# Designing a minibinder against lachrymatory-factor synthase

The target was lachrymatory-factor synthase from Aristolochia fimbriata, possibly a single domain of the full protein. The site consisted of an exposed β-strand near its N-terminus and the helical surface alongside.

Target sequence: MATEEKWQGKASAKVPGVSPEKVWAVLEDYGNVHKYLPSLDATALDFGEPGKLGCVRVCSGPPLPGAQDRAFTHEKLVVYDPANRTLSYEVTENNIGFKDFVATHKVVAEEDGSSSIEWSFVTPPMDSPFWSVEKIMGYIGYSVNHMAQTIAKESYEKITEINF

Starting minibinder, 83 residues: MVEQLLELILEKNGRIVLRITFEKYRENPDEAYLRARVYREDEEGRLVEVYEVTRRGEEVERSFFKLFLRVLEYLEEEEEEEE

The two are predicted to dock like this:
């Protein structure tokens, strides 16, 4: 029963016209997340295997505003629950100012057969001149919406190619 | 009709302290709108709408981005007032 304060946030974005199984297939492909996020241009598996706890991916992209070095995060898989279309990772080594940051991605089935992606996080209070918790929420919200729209666009394009 | 596209929730110690929704709706077949609403706790701990902004949404992605930026600007202004 620590007196430690924690911030928790969640962003939920609709994935129009795409089934939960198809959305989950994208998310569990652990080494390819950069294809769906605006802040990343590369992902590399550093340790382990996708779907195995302890697997680490290194995500990187252009520098954040005001920074000179490329942004990167090491993301260690700490929850993998495909039956509930859920995975969580801990951001370990990084240069974007995160400490003890845990993110969870979950695919939720909607009543109409489409999906939503929930991207949640838990972090100790931020002591950063760069981030506020509202800015983290903004980053995550924009990112999950971009991911959802990118998945929807790719699914439409694949259907069109098959029926060509 | 109204369709929610994105919802953001911030919790502190198990309580929702901030909720933001982004919705698409039509007043008629040729008038689509995007609307963002920001909710915070009032003095009694109830979530109440404190900010709303709407844009005409023919180009969904660009209109969404601009709406999202307006919400972020609101939140930054609110934070500065508290200091």
């Amino acid at each position: 029963m620590a007196t430690e304060e924690k911030w928790q946030g969640k962003a939920s974005a609709k994935v129009p016209g795409v089934s939960p199984e198809k959305v989950w297939a994208v998310l569990e492909d652990y080494g390819n997340v950069h294809k769906y996020l605006p802040s990343l241009d590369a992902t590399a598996l550093d340790f382990g295997e996708p779907g195995k706890l302890g697997c680490v991916r290194v995500c990187s992209g252009p520098p954040l505003p005001g920074a000179q070095d490329r942004a990167f995060t090491h993301e260690k898989l700490v929850v993998y629950d495909p039956a509930n279309r859920t995975l969580s990772y801990e951001v370990t080594e990084n240069n974007i100012g995160f400490k003890d940051f845990v993110a969870t991605h979950k695919v939720v089935a909607e009543e109409d057969g489409s999906s939503s992606i929930e991207w949640s996080f838990v972090t100790p209070p931020m002591d950063s001149p760069f981030w506020s918790v509202e800015k983290i929420m903004g980053y995550i919200g924009y990112s999950v919406n971009h991911m959802a729209q990118t998945i929807a666009k790719e699914s439409y394009e694949k259907i069109t190619e098959i029926n060509f | 009709m109204v369709e929610q596209l994105l919802e953001l929730i911030l919790e502190k110690n198990g309580r929702i302290v901030l909720r933001i929704t982004f919705e698409k709706y039509r007043e008629n077949p040729d008038e689509a709108y995007l609307r963002a609403r920001v909710y915070r706790e009032d003095e009694e701990g109830r979530l109440v709408e404190v900010y709303e902004v709407t844009r005409r949404g023919e180009e969904v992605e660009r209109s969404f981005f601009k709406l999202f930026l307006r919400v972020l600007e609101y939140l930054e202004e609110e934070e500065e007032e508290e200091e």

All the complexes here were computed models, so both contacts and binding outcomes were predictions rather than measurements.

In the starting model, the binder's first strand paired with the target's strand. Binder L5, E7, I9 and E11 made backbone hydrogen bonds to target K14, S12, K10 and Q8, respectively. Between them, binder L6, L8 and L10 pointed their side chains into the target, while F64, F65 and F68 on the binder's helix met the helical surface.

Each variant was compared with the baseline, meaning the best design up to that point. Residues below belong to the binder unless marked as the target's.

## The paired strand and neighboring helix

With the I9D variant, predicted binding stayed about level with the baseline. Aspartate kept the backbone hydrogen bond to target K10, suggesting that the main chain mattered more here than side-chain hydrophobicity. Like any variant that merely tied, it was not carried forward.

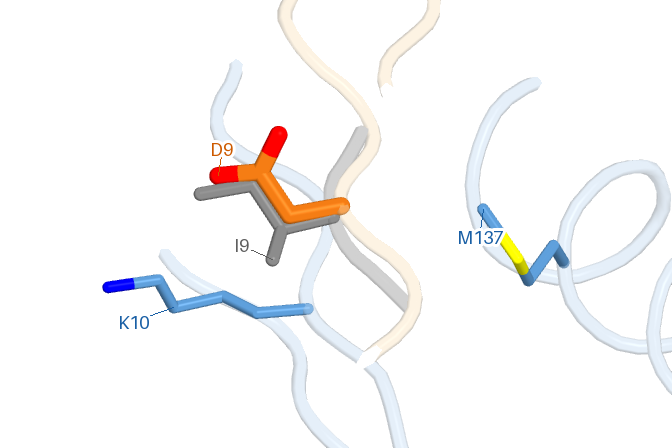
Binder I9D near target K10 and M137, with the old side chain gray, the new one orange and target residues blue. Here and below, any dashes link polar atoms that lie close in one sampled model; a bond that most other predictions lack is treated as absent in the text.

When introduced together, L5G/F68V impaired predicted binding. G5 still paired with target K14, but where F68 had covered target G138, G141 and Y142, valine reached only Y142. Binder L72 picked up target G138. Either the reduced coverage or glycine's flexibility in a strand could have been responsible.

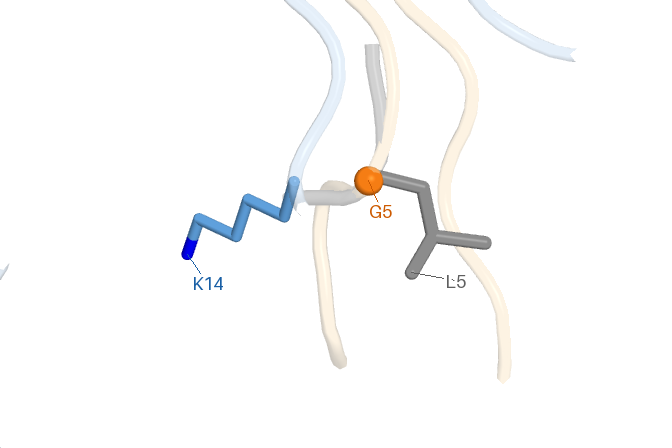
L5G beside target K14.

With L6I/L18M, the binder was expected to bind less tightly. Position 6 still lay against target A13 and N145, and position 18, on the second strand, still only grazed target E134. The contacts did not explain the decline.

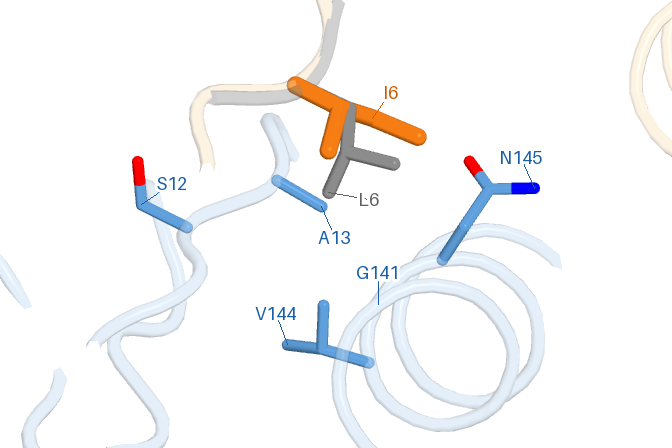
L6I among target S12, A13, G141, V144 and N145.

For E7V, binding was expected to remain near the baseline. The backbone bond to target S12 survived, and loop residue N13 gained contact with target E5. The glutamate's charge appeared dispensable.

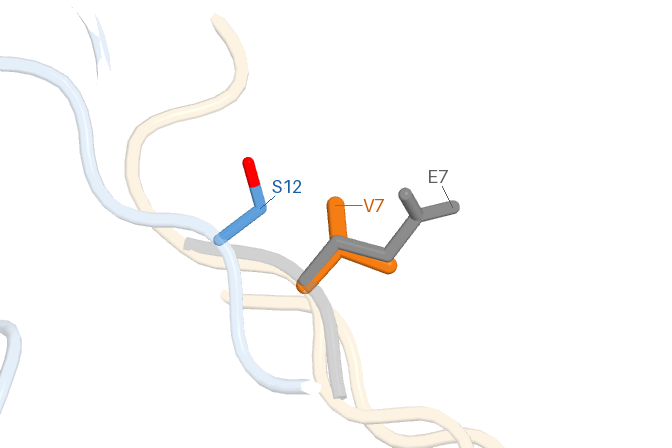
E7V beside target S12.

Introducing L8W/F68Y severely impaired predicted binding. L8 had fitted against target A11, M137 and G141, close to F68, but the variant could not be placed reliably on the target. Tryptophan may have been too large for that space, although the hydroxyl added at position 68 could also have interfered.

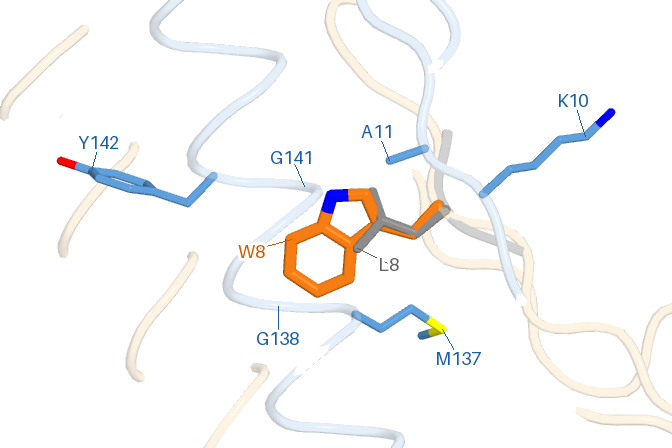
L8W with target K10, A11, M137, G138, G141 and Y142.

With L8Q/L10N, the binder was expected to bind far less tightly. L10 had touched target W7, V133 and M137, extending the nonpolar patch begun by L8. With amides at both positions, no dependable binding arrangement emerged. Burying polar groups without hydrogen-bond partners is costly, which offered a plausible explanation.

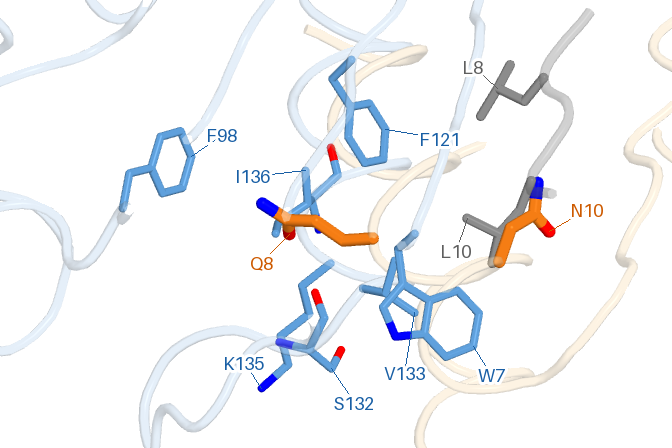
L8Q/L10N laid onto the earlier design's pose, near target residues including W7, F121 and V133.

The L75V/E79D variant left predicted binding roughly at the baseline. Both new helix residues made contact with target E134, which L75 had only brushed, and L72 reached target G138. However, D79 kept a negative charge near target E134, and R40 lost its salt bridge to that residue. These changes may have offset one another.

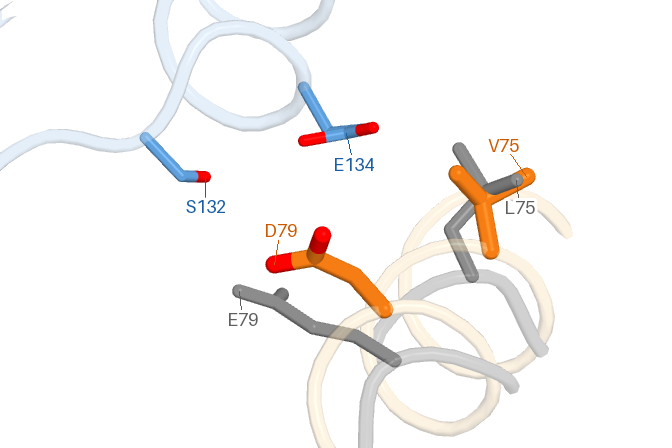
L75V/E79D near target S132 and E134.

When made in the starting binder, L5R/F65N weakened predicted binding. R5 retained the backbone bond to target K14, and N65 still touched target Y142. I9 gained packing against target K10, while the R40 salt bridge disappeared. Asparagine was probably a poorer partner for the tyrosine ring than phenylalanine, but the loss of L5, shared with L5G/F68V, could also have mattered.

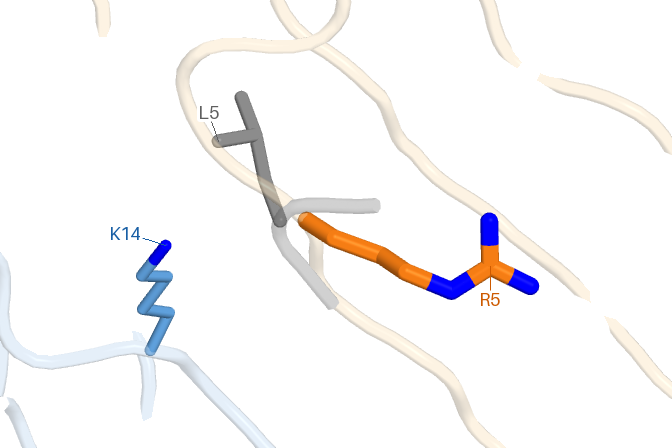
L5R beside target K14.

## The middle of the strand and the adjoining loop

With L8M, the binder was expected to bind more tightly. Methionine kept leucine's contacts with target A11, M137 and G141, and L6 now reached target G141 too. The longer, unbranched side chain may have adapted better to the space between the target's strand and helix while keeping it nonpolar. This design became the baseline.

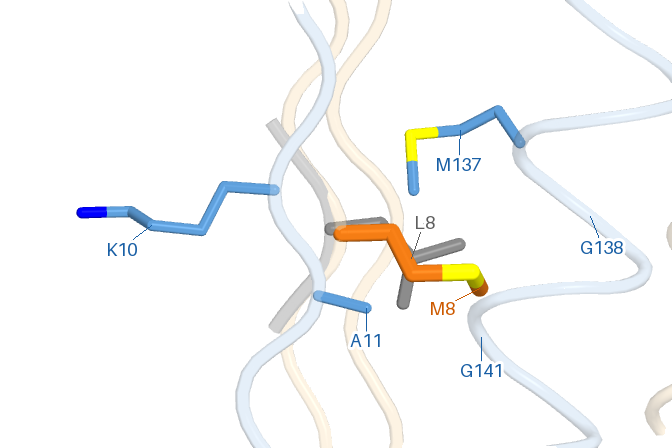
L8M among target K10, A11, M137, G138 and G141.

Once M8F was introduced, predicted binding fell far below the new baseline. The binder adopted a different pose, with F8 against target W7, V133 and M137 and away from target A11 and G141. Together with the earlier tryptophan variant, this suggested that the original space could not accommodate a rigid aromatic ring.

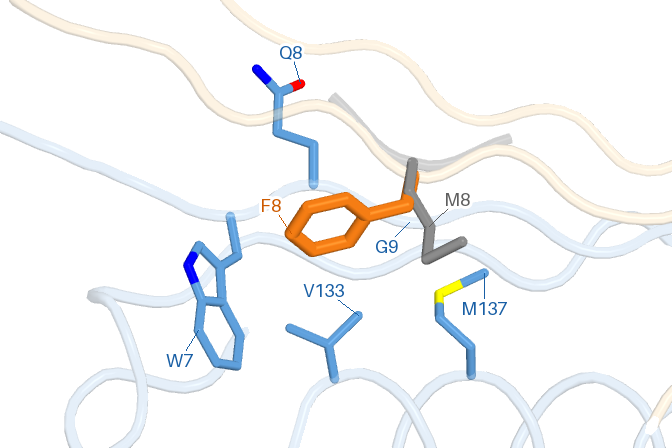
M8F near target W7, V133 and M137, with the old binder laid onto the new pose.

The K12I/N13Q substitutions greatly impaired predicted binding. K12 had touched target W7 and formed a salt bridge with target E5, whereas I12 lay against target M137. N13 had hydrogen-bonded to the backbone of target K6; Q13 bonded to target E5, K6 and Q8 and touched target W7 and V133.

The strand pairing had slipped, so that E7 replaced L5 opposite target K14, and L6 lost target A13 and G141. The new loop contacts apparently did not compensate for that displacement.

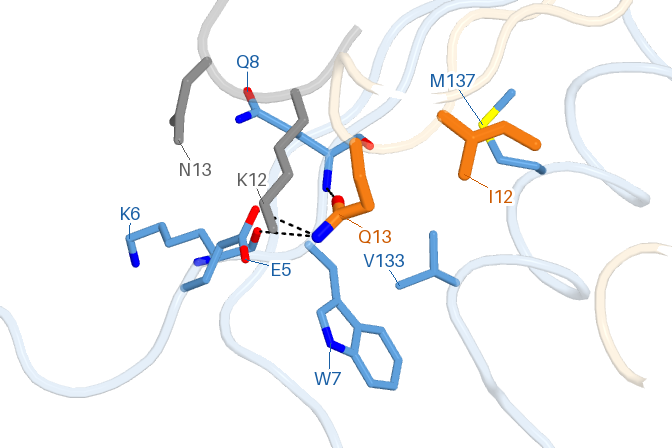
K12I/N13Q near target E5, K6, W7, Q8, V133 and M137, with the old binder laid onto the new pose.

With I9P, much weaker binding was expected. I9 had paired with the backbone of target K10, and the variant had no reliable placement. Proline lacks a backbone NH and distorts strands, which probably explained why a position that had accepted aspartate did not accept it.

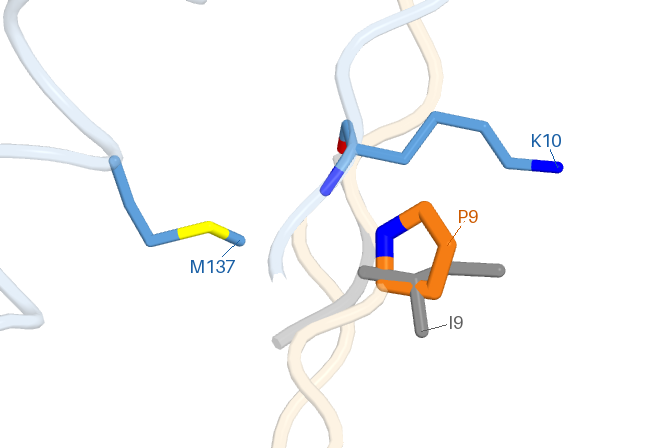
I9P near target K10 and M137.

For E7A/I9V, predicted binding stayed close to the baseline. Both smaller residues preserved their backbone bonds, to target S12 and K10 respectively. Again, these positions seemed to contribute mainly through the main chain.

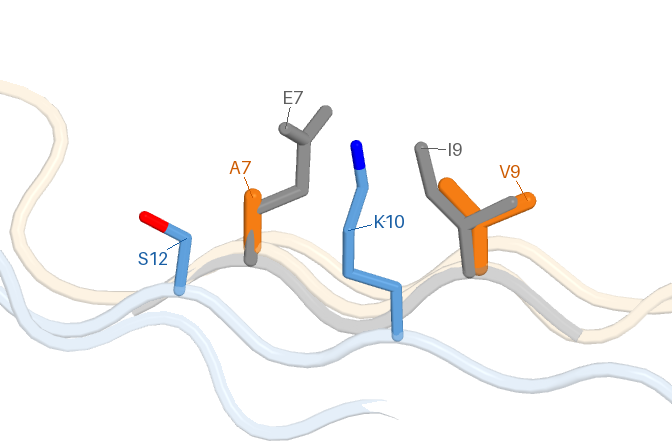
E7A/I9V opposite target S12 and K10.

## The helix face and the rest of the strand

When introduced into the baseline, L18K/F64N sharply reduced predicted binding. F64 had rested against target Y142 and N145, but N64 held no consistent contact. K18 hardly reached target E134, which L18 touched in this baseline, so the opposite charges yielded no salt bridge. The R40 salt bridge was also lost, as were the contacts of L10 with target F121 and F68 with target G138. Removing the aromatic ring was a plausible cause, though its effect was not isolated.

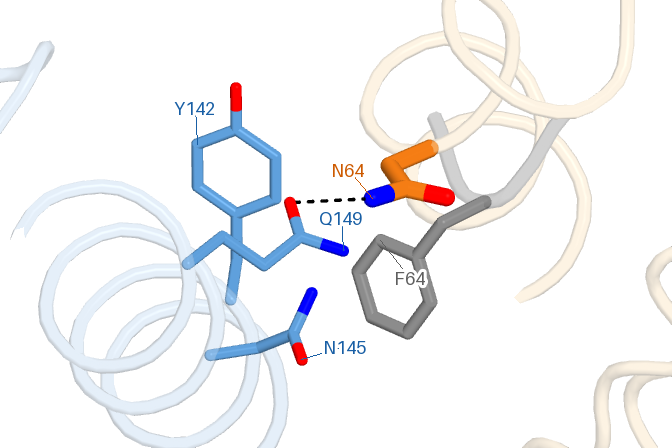
F64N near target Y142, N145 and Q149.

With N13W/F64Y, the binder was expected to bind much less tightly. N13 had bonded to the backbone of target K6, and F64 had met target Y142 and N145, but the variant's placement was too uncertain to assign contacts. A bulky loop residue, a poorly accommodated hydroxyl, or both might have disrupted the fit.

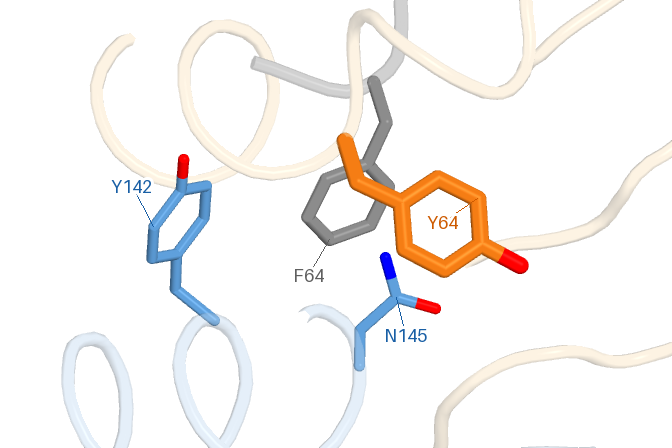
F64Y laid onto the earlier design's pose beside target Y142 and N145.

With the L10I/E11Y variant, predicted binding rose above the baseline. Y11 kept the backbone bond to target Q8 and added packing against target Q8 and G9. I10 retained target V133, E134 and M137 but gave up target W7 and F121.

Elsewhere, L18 gained target M137, while M8 lost target A11, K12 lost target W7, and N13 lost its backbone pairing with target K6. Tyrosine covering the strand surface left open by a glycine may have outweighed these losses, but neither substitution was tested alone. Both were carried forward.

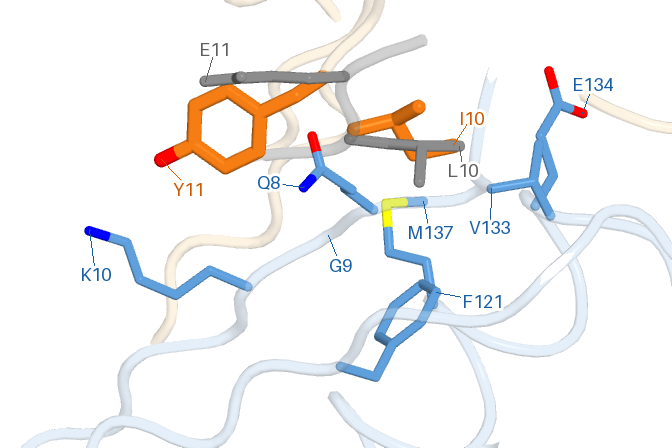
L10I/E11Y with target Q8, G9, F121, V133, E134 and M137.

Adding E7R/I9H had little effect on predicted binding. The backbone bonds to target S12 and K10 persisted, while M8 regained target A11 and L18 lost target M137. These two strand positions thus appeared to tolerate larger polar side chains as well.

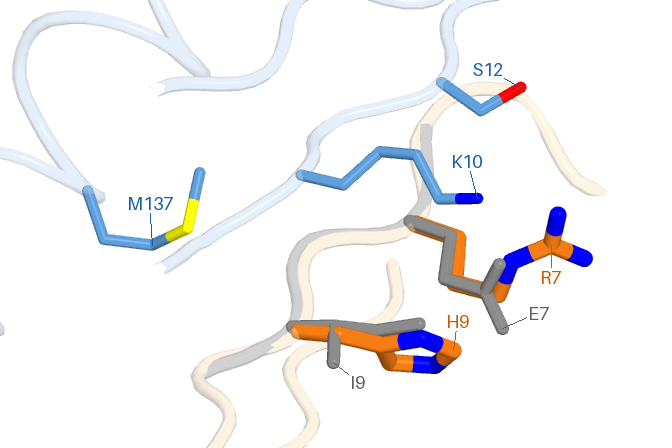
E7R/I9H near target K10, S12 and M137.

With F68M/L75I, the binder was expected to bind about as tightly. M68 kept target Y142 but lost target G138, which L72 took over, and I75 made fuller contact with target E134. L18 lost target E134 and M137, and the R40 salt bridge disappeared. An aromatic ring at position 68 therefore seemed unnecessary, at least alongside I75. The baseline was retained.

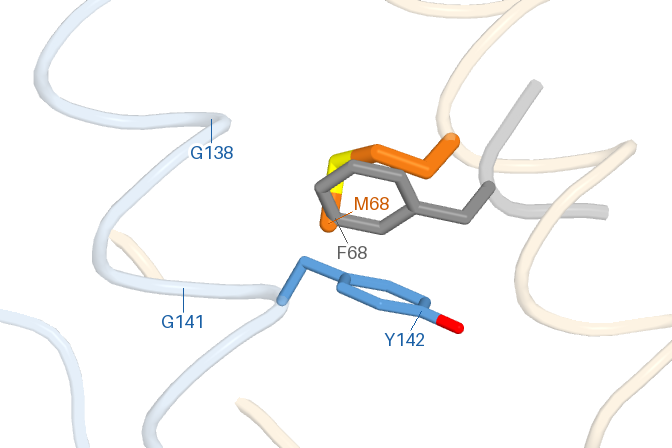
F68M near target G138, G141 and Y142.

## The interface as a whole

The best design carried L8M/L10I/E11Y, and its predicted binding was far better than that of the start, with a confidently modeled interface.

Final sequence: MVEQLLEMIIYKNGRIVLRITFEKYRENPDEAYLRARVYREDEEGRLVEVYEVTRRGEEVERSFFKLFLRVLEYLEEEEEEEE

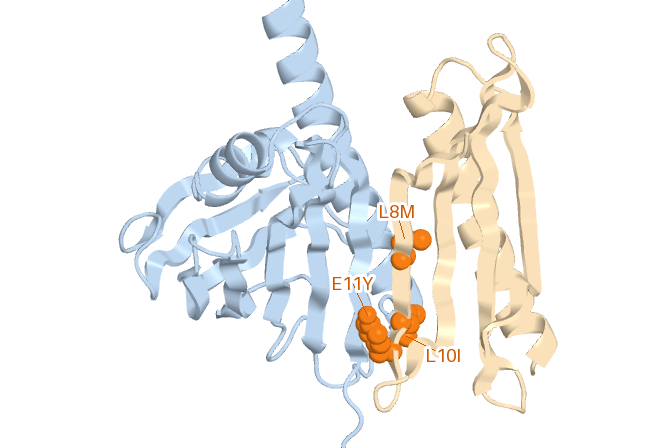
The final complex, with the target pale blue, the binder pale orange and the side chains changed by L8M/L10I/E11Y as orange spheres.

The predictions favored a binder strand paired in register with target Q8 through K14. Binder positions 7 and 9 accepted varied side chains without improving, but proline at 9 was strongly disfavored. The inward face did best with nonpolar, nonaromatic residues: leucine at 6, methionine at 8, and isoleucine at 10 when accompanied by tyrosine at 11.

On the helix, the models favored keeping F64 and F65 against target Y142, with F64 also meeting target N145, and a sizable hydrophobic residue at 68. That evidence came from paired substitutions, as did the case for retaining L5, K12, N13 and L18. The changes to avoid, by these predictions, were aromatic bulk at 8, polar residues at 8 and 10 together, and anything that broke or shifted the strand pairing.